The target is a DUF2147 domain-containing protein from Acinetobacter.

Target sequence: MLSCMFIFGSMLTASPVFAKDITGIWQHIDDKSGNPQATIEIKKEANNTYSGTVINLIKRPGYTPPPNCVNCPAPYTNQPILGMTVLKGLKNIDGTSSYHGGRVIDPLNGQIYDAKMKLNPSGKRLSLRAYMGASILGRNQTWVRIQ

Starting minibinder sequence: GEVTFEAKGKKYILSPSMSVEEAIRFVKKLISKKEVRVILRYKGEDIDRTFKLTDIEIMAGKDEWQIEFDLKDSKGEDWAVILKSDGNLLFLLD

This is the structural model for those sequences.
């Protein structure tokens, strides 16, 4: 008599999730060329913030990325860019695809910005706004998911 | 680069030279359209394709803007057109 077997049926109704949070492997797209410049892994930390670490620096014809954060403030000064956590502290705004309250460093110029991100409906594209102080001083970047 | 959109037989030309106010007005003209023909030049190729327009977003500062168009082709694949006021254009398959 198999009266206890009904537990199994409910697990088969779990469909693929659109768990489109920002975790994953991303590439920063150079706006001029449309080509990737760097590969960033975003992870969710135990405190429910998101951080991003450089996992690849992409060479292009005529340009080799510098290996170290030579123009950077402490604690980044002269640290290797590969393996650096460049994005910290992003938090999801509940019920949205938006993330706020983060900080990001540009390891090429050493500038630290406030950061917010929005994930597109497909979950495959991020819009990063990096800004300082007043919100009108900012730059936008496009990141594309590769995993 | 300029991007031309055509909807219901009418052309709408998006130029990076638009002011923030003009770019906002441009978005308002297109936000209700369901389908657009997109005409642009990207990486040396002329693009002339029709998509479902699924979303538009504008991000604007004092003297700069960026508009992102979420598009879906007939195969159900997601595309984006992203134009910045500095003239940089992206045409991406998601």
């Amino acid at each position: 008599m198999l009266s206890c077997m009904f537990i199994f049926g409910s697990m088969l109704t779990a469909s693929p999730v659109f768990a489109k949070d920002i975790t994953g492997i991303w590439q920063h797209i150079d706006d001029k060329s449309g080509n990737p410049q760097a590969t960033i892994e975003i992870k969710k930390e135990a405190n429910n913030t998101y951080s991003g670490t450089v996992i690849n620096l992409i060479k292009r014809p005529g340009y080799t990325p510098p290996p170290n954060c030579v123009n950077c403030p402490a604690p980044y000064t002269n640290q290797p860019i590969l393996g650096m956590t460049v994005l910290k502290g992003l938090k999801n705004i509940d019920g949205t695809s938006s993330y706020h309250g983060g900080r990001v460093i540009d390891p090429l110029n050493g500038q630290i910005y406030d950061a917010k991100m929005k994930l597109n409906p497909s979950g495959k594209r991020l819009s990063l706004r990096a800004y300082m102080g007043a919100s009108i001083l900012g730059r936008n970047q496009t990141w594309v998911r590769i995993q | 680069g300029e991007v031309t959109f055509e909807a219901k037989g009418k052309k709408y030309i998006l130029s990076p030279s638009m002011s923030v106010e003009e770019a906002i007005r441009f978005v308002k003209k297109l936000i209700s359209k369901k389908e657009v023909r997109v005409i642009l030049r990207y990486k040396g190729e002329d693009i002339d394709r029709t998509f479902k327009l699924t979303d538009i977003e504008i991000m604007a500062g004092k003297d700069e803007w960026q508009i992102e168009f979420d598009l879906k082709d007939s195969k159900g694949e997601d595309w984006a057109v992203i134009l910045k006021s500095d003239g940089n254009l992206l045409f991406l398959l998601d």

All structures and outcomes here are computed predictions, untested by experiment.

The predicted binding outcome for E57Y, compared with the starting design, is a large loss. Binder Glu57, on strand 4, lies against target Lys118 and forms a salt bridge with it. The tyrosine candidate cannot be placed reliably on the target, plausibly because a bulky neutral ring cannot replace that charge pair. The starting design remains the parent, meaning the best design so far, on which the next swap is made.

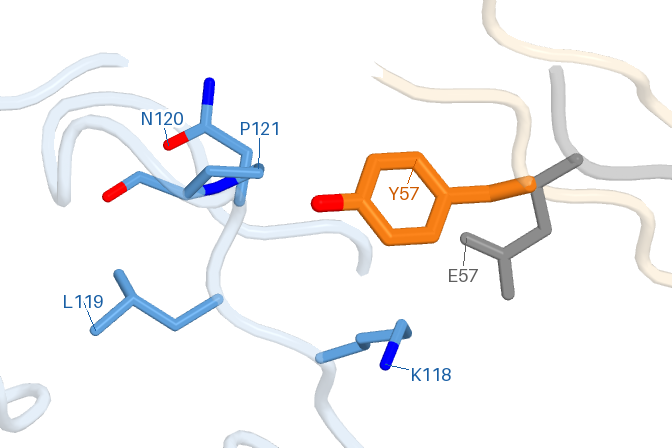
E57Y beside target Lys118, Asn120 and Pro121, with the old side chain gray, the new one orange and target residues blue. The close-ups each come from a single predicted structure, whose polar contacts are dashed; the text follows the consensus of the predictions, so the two can differ.

I82F is evaluated for its effect on predicted binding, and the call is strongly unfavorable. Binder Ile82, on strand 6, rests against target Thr142. With phenylalanine there, no dependable complex emerges. The rigid ring may need more room than this spot offers.

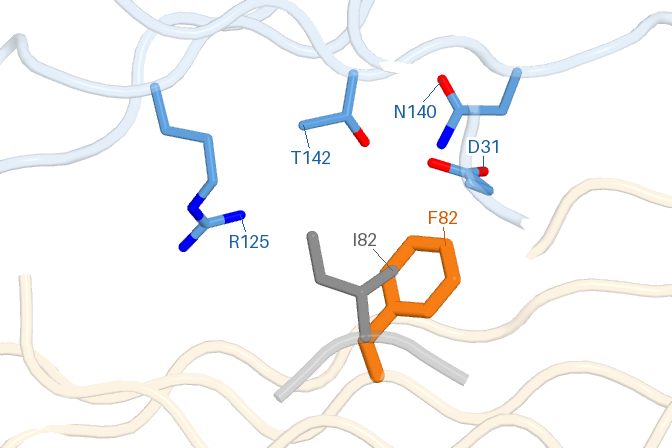
I82F with target Asp31, Arg125, Asn140 and Thr142.

For the D70Y candidate, the computed verdict is a severely impaired binder. In the parent, Asp70 on strand 5 makes a salt bridge with target Arg125. Tyrosine leaves the binding geometry uncertain, and either the missing charge or the added bulk could be responsible.

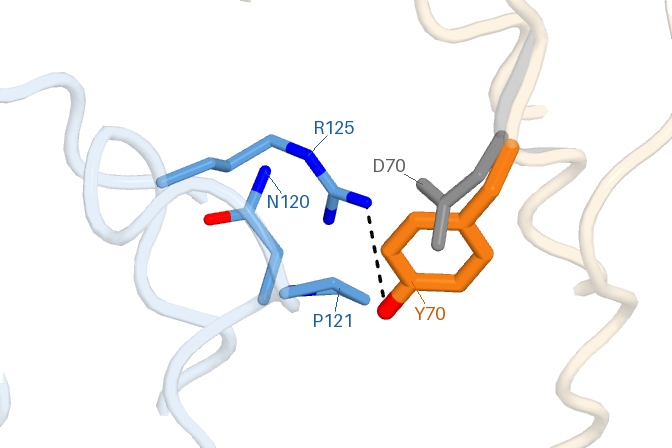
D70Y near target Asn120, Pro121 and Arg125.

I82V is predicted to be affinity-reducing. Valine keeps the branched shape of binder Ile82 but has one carbon fewer to offer target Thr142, and the candidate finds no convincing position on the target. The loss is milder than with phenylalanine. Since both a larger and a smaller side chain do worse, this site appears to need a close fit.

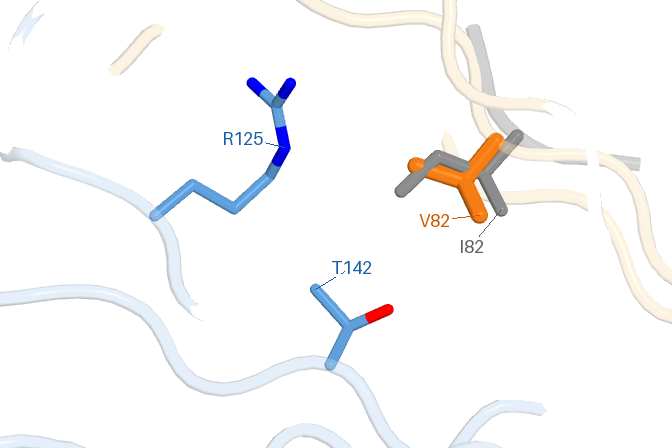
I82V with target Arg125 and Thr142.

As long as K43T is included, the binder is expected to fall far short of the parent. From a binder loop, Lys43 lies against target Gly34 and hydrogen bonds to target Asn35. The threonine version yields no trustworthy arrangement, perhaps because its short side chain cannot span the gap to that target loop.

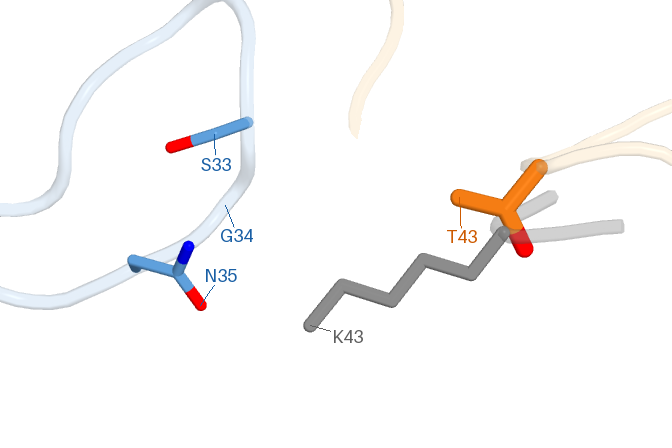
K43T beside target Ser33, Gly34 and Asn35.

Against the parent, the modelled binding outcome for Y42F is a loss. Binder Tyr42, on strand 3, only grazes target Gly34, yet without its hydroxyl the binder's placement becomes unclear. So faint a contact does not explain the result.

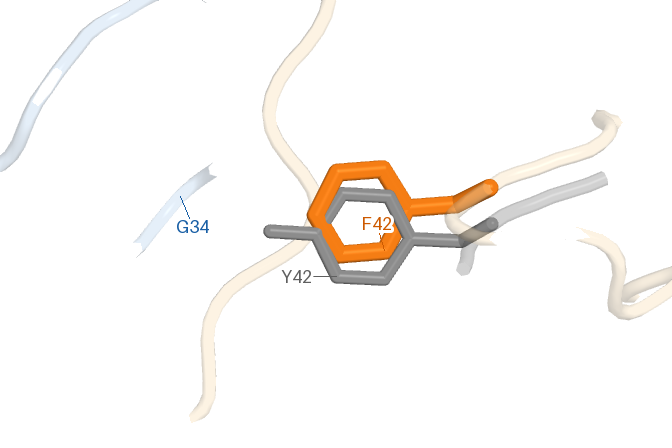
Y42F near target Gly34.

When D94L is assessed for its effect on binding, the prediction is strongly favorable. Asp94, at the binder's C-terminus, hydrogen bonds to target Asn120, leans on Lys124 and forms a salt bridge with Arg125. Leucine gives up those polar links and nestles against target Lys124, Arg125 and Val144. The valine and the hydrocarbon stems of the two basic residues probably form a greasy patch that suits leucine better.

Elsewhere, binder Asp70 takes up a hydrogen bond to target Asn120, and binder Glu68 settles against target Arg125 as binder Ala80 eases away from it. Binder Lys43 trades its contact with target Gly34 for a hydrogen bond to the backbone of Ser33. This candidate becomes the parent.

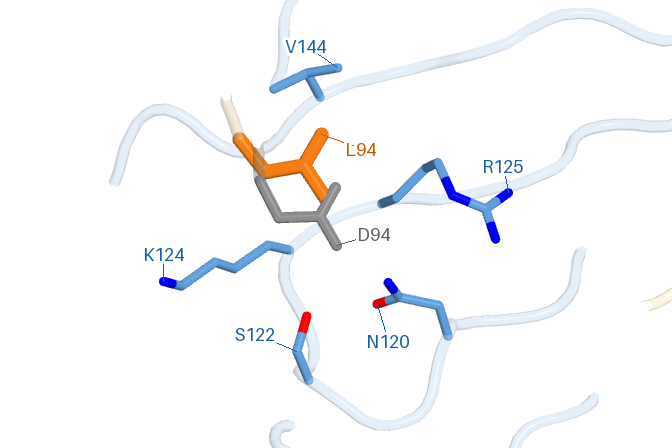
D94L among target Asn120, Lys124, Arg125 and Val144.

The predicted verdict on E68A is an improved binder. Binder Glu68, on strand 5, lies along target Arg125, pairs with its charge and hydrogen bonds to target Ser127, whereas alanine hardly reaches the arginine. However, binder Glu57 now makes both the Arg125 salt bridge and the Ser127 hydrogen bond, and binder Met59 comes to rest on target Arg129.

A likely reading is that Glu68 crowds a cluster of acids whose other members can serve the same partners. A residue can make attractive contacts and still be worth replacing. The parent now carries D94L/E68A.

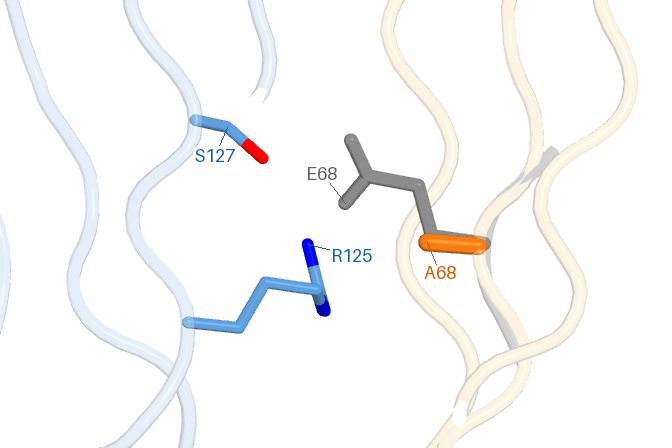
E68A with target Arg125 and Ser127.

K28L is computed to be affinity-neutral. This position is on the binder's first helix, where neither lysine nor leucine keeps up any contact with the target, which presumably explains the indifference. The swap is not carried forward.

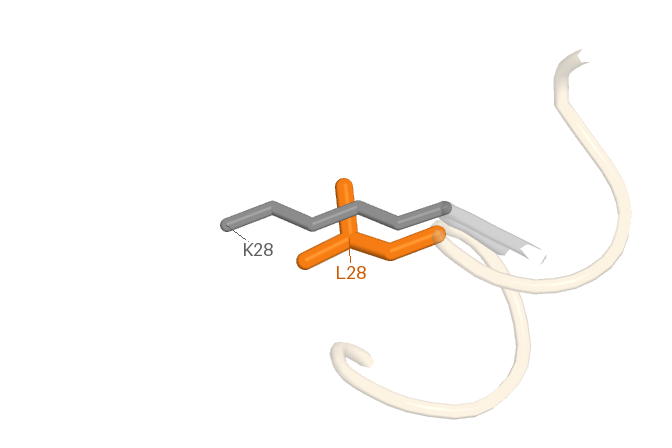
K28L on the binder, with no target residue near enough to show.

With A80W included, the binder is expected to underperform the parent by a wide margin. Binder Ala80, on strand 6, just brushes target Arg125, while tryptophan presses against target Lys124, Arg125 and Val144. Meanwhile, packing is lost between binder Asp78 and target Lys124, binder Asn88 and target Lys32, and binder Leu90 and target Ile29. The large ring seems to act as a wedge, making its own contacts at the expense of the wider fit. Alanine stays.

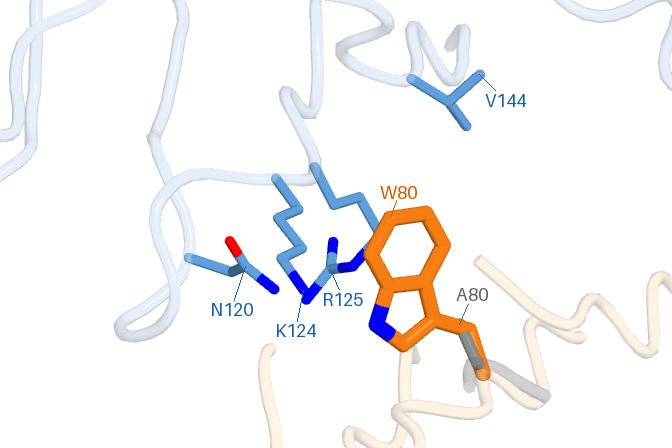
A80W among target Asn120, Lys124, Arg125 and Val144.

Relative to the parent, the predicted binding outcome for E64S is a wash. Glu64, in a binder loop, forms a salt bridge with target Arg129; serine loses it and only skims target Gly138. Charge pairs open to water often contribute little, which may be the case here. The parent keeps Glu64.

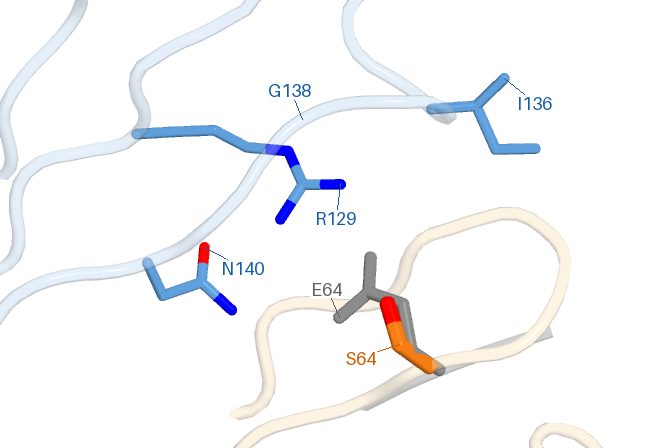
E64S near target Arg129, Ile136, Gly138 and Asn140.

L90I is weighed for its effect on modelled binding, and the call is neutral. Binder Leu90, on strand 7, sits against target Ile29 and Asp31, while isoleucine makes only glancing contact with these and with target Asp30 and Gly34. New packing of binder Leu92 on target Ile29, and of binder Leu94 on target Arg125, may make up the difference. Leu90 is retained.

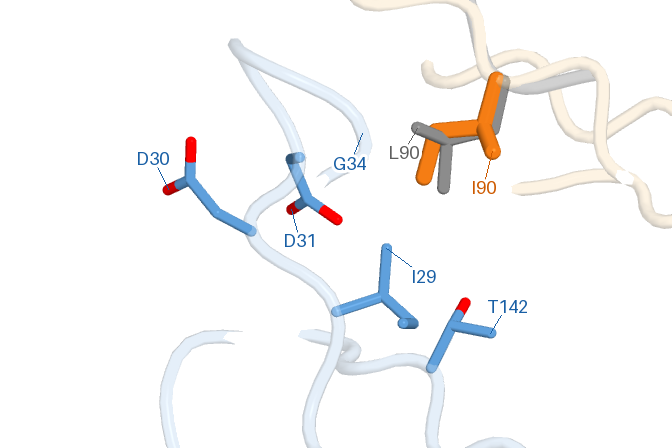
L90I with target Ile29, Asp30, Asp31 and Gly34.

For M59Q, the computed verdict is an equivalent binder. Binder Met59, on strand 4, lies across target Ser127 and Arg129, whereas glutamine scarcely meets target Arg129 and Asn140. The methionine's packing therefore looks dispensable, suggesting that it is not the main reason E68A helps. The parent is unchanged.

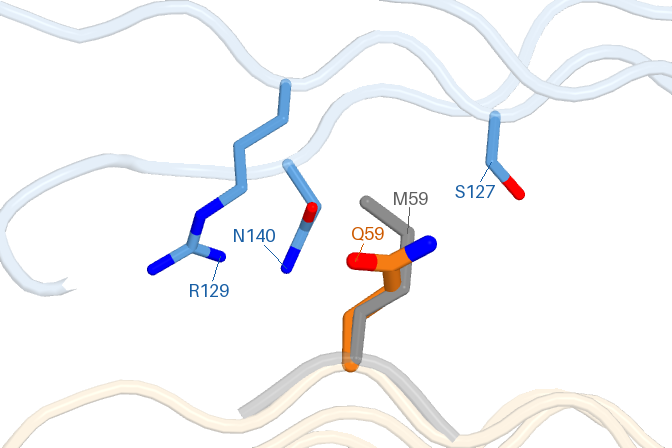
M59Q beside target Ser127, Arg129 and Asn140.

The prediction marks D78H as affinity-neutral. Binder Asp78, on strand 6, rests against target Lys124 and forms a salt bridge with it. Histidine loses the bridge but stays against the lysine and also reaches target Ser122. Either the new contact compensates or the bridge is worth little. The swap is set aside.

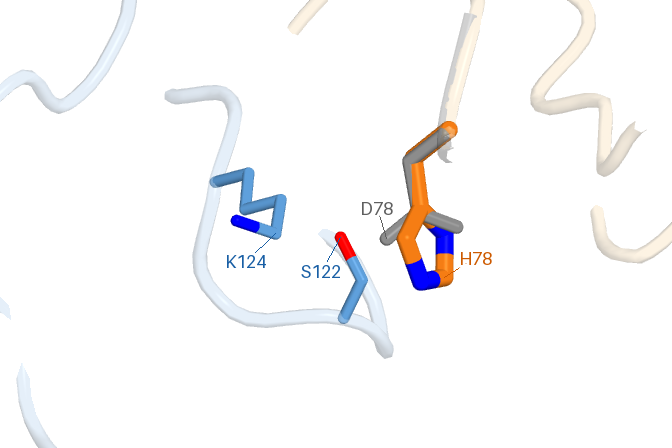
D78H with target Ser122 and Lys124.

With D78L in place, the binder is predicted to track the parent closely. Leucine gives up the aspartate's salt bridge and only lightly touches target Ser122 and Lys124, while binder Leu94 gains contact with target Arg125. Since aspartate, histidine and leucine fare alike, the charge pair at this position is probably not essential. The parent stands.

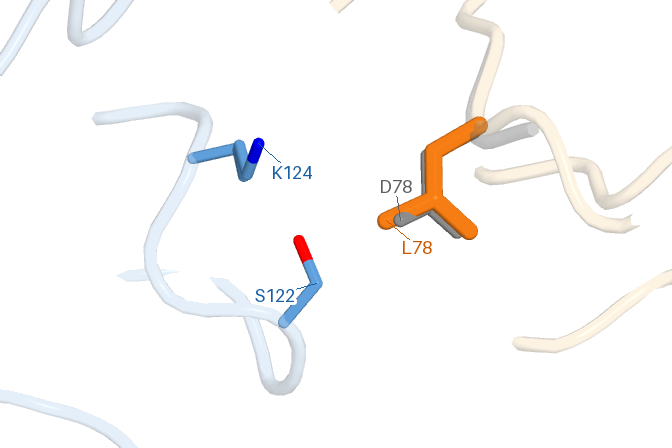
D78L near target Ser122 and Lys124, with the old binder overlaid on the new pose.

The computed binding outcome for L90Y, set against the parent, is a loss. Where binder Leu90 contacts target Ile29 and Asp31, tyrosine lies against Asp31 and Gly34 and hydrogen bonds to the Asp31 backbone. Binder Leu94 also gains contact with target Arg125. However, binder Lys43 loses its hydrogen bond to the backbone of target Ser33, and binder Lys84 and Asn88 no longer pack against target Asp31.

Isoleucine also loosens this position's contact with Ile29, without penalty, so the likelier problem is that the ring disturbs its neighbors' hold on the target loop. The swap is dropped.

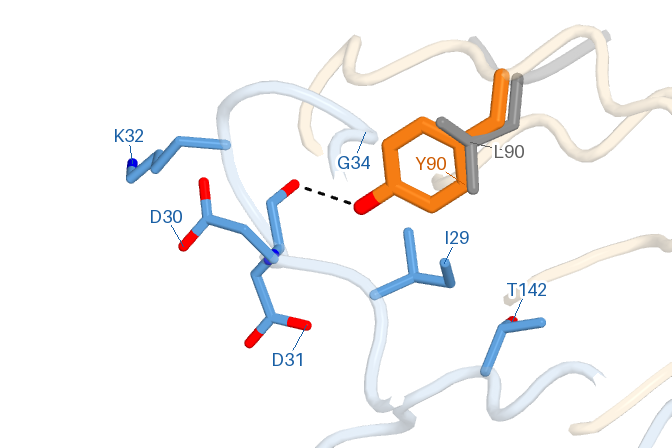
L90Y among target Ile29, Asp31, Lys32 and Gly34.

The best design overall is D94L/E68A, which is predicted to bind far better than the start and has a confidently modelled interface.

Final sequence: GEVTFEAKGKKYILSPSMSVEEAIRFVKKLISKKEVRVILRYKGEDIDRTFKLTDIEIMAGKDEWQIAFDLKDSKGEDWAVILKSDGNLLFLLL

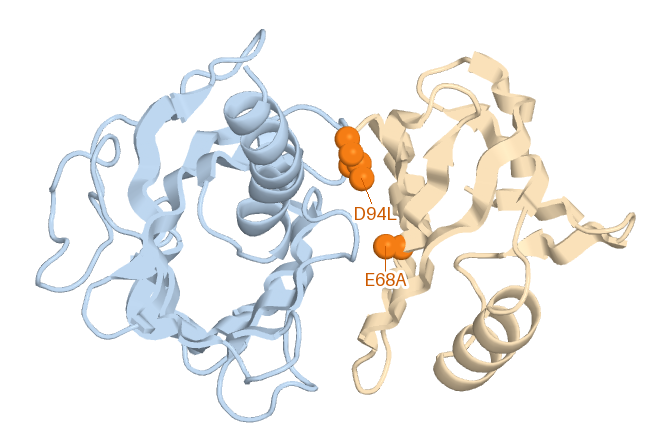
The whole final complex, with the target pale blue, the binder pale orange and the side chains changed by D94L/E68A as orange spheres.

The predictions favor a binder that meets this target's basic residues with well-placed acids. Binder Glu57 contacts target Lys118, Arg125 and Ser127, and binder Asp70 engages target Asn120 and Arg125; neither tolerates tyrosine in the starting design. More acid is not always better, as the binder does best with a small alanine at position 68 and a hydrophobic leucine at position 94, against target Lys124 and Val144.

They also favor closely sized nonpolar side chains on the binder: isoleucine at 82 against target Thr142, alanine at 80, and leucine or isoleucine at 90. The target loop from Asp31 to Asn35 is held by binder Lys43, Lys84 and Asn88, though the latter two are never varied. Binder positions 28, 59, 64 and 78 accept the swaps tried with no clear change in predicted binding. The changes to avoid are aromatic rings at binder positions 57, 70, 80, 82 and 90, shortening Lys43 to threonine or Ile82 to valine, and removing the hydroxyl of Tyr42.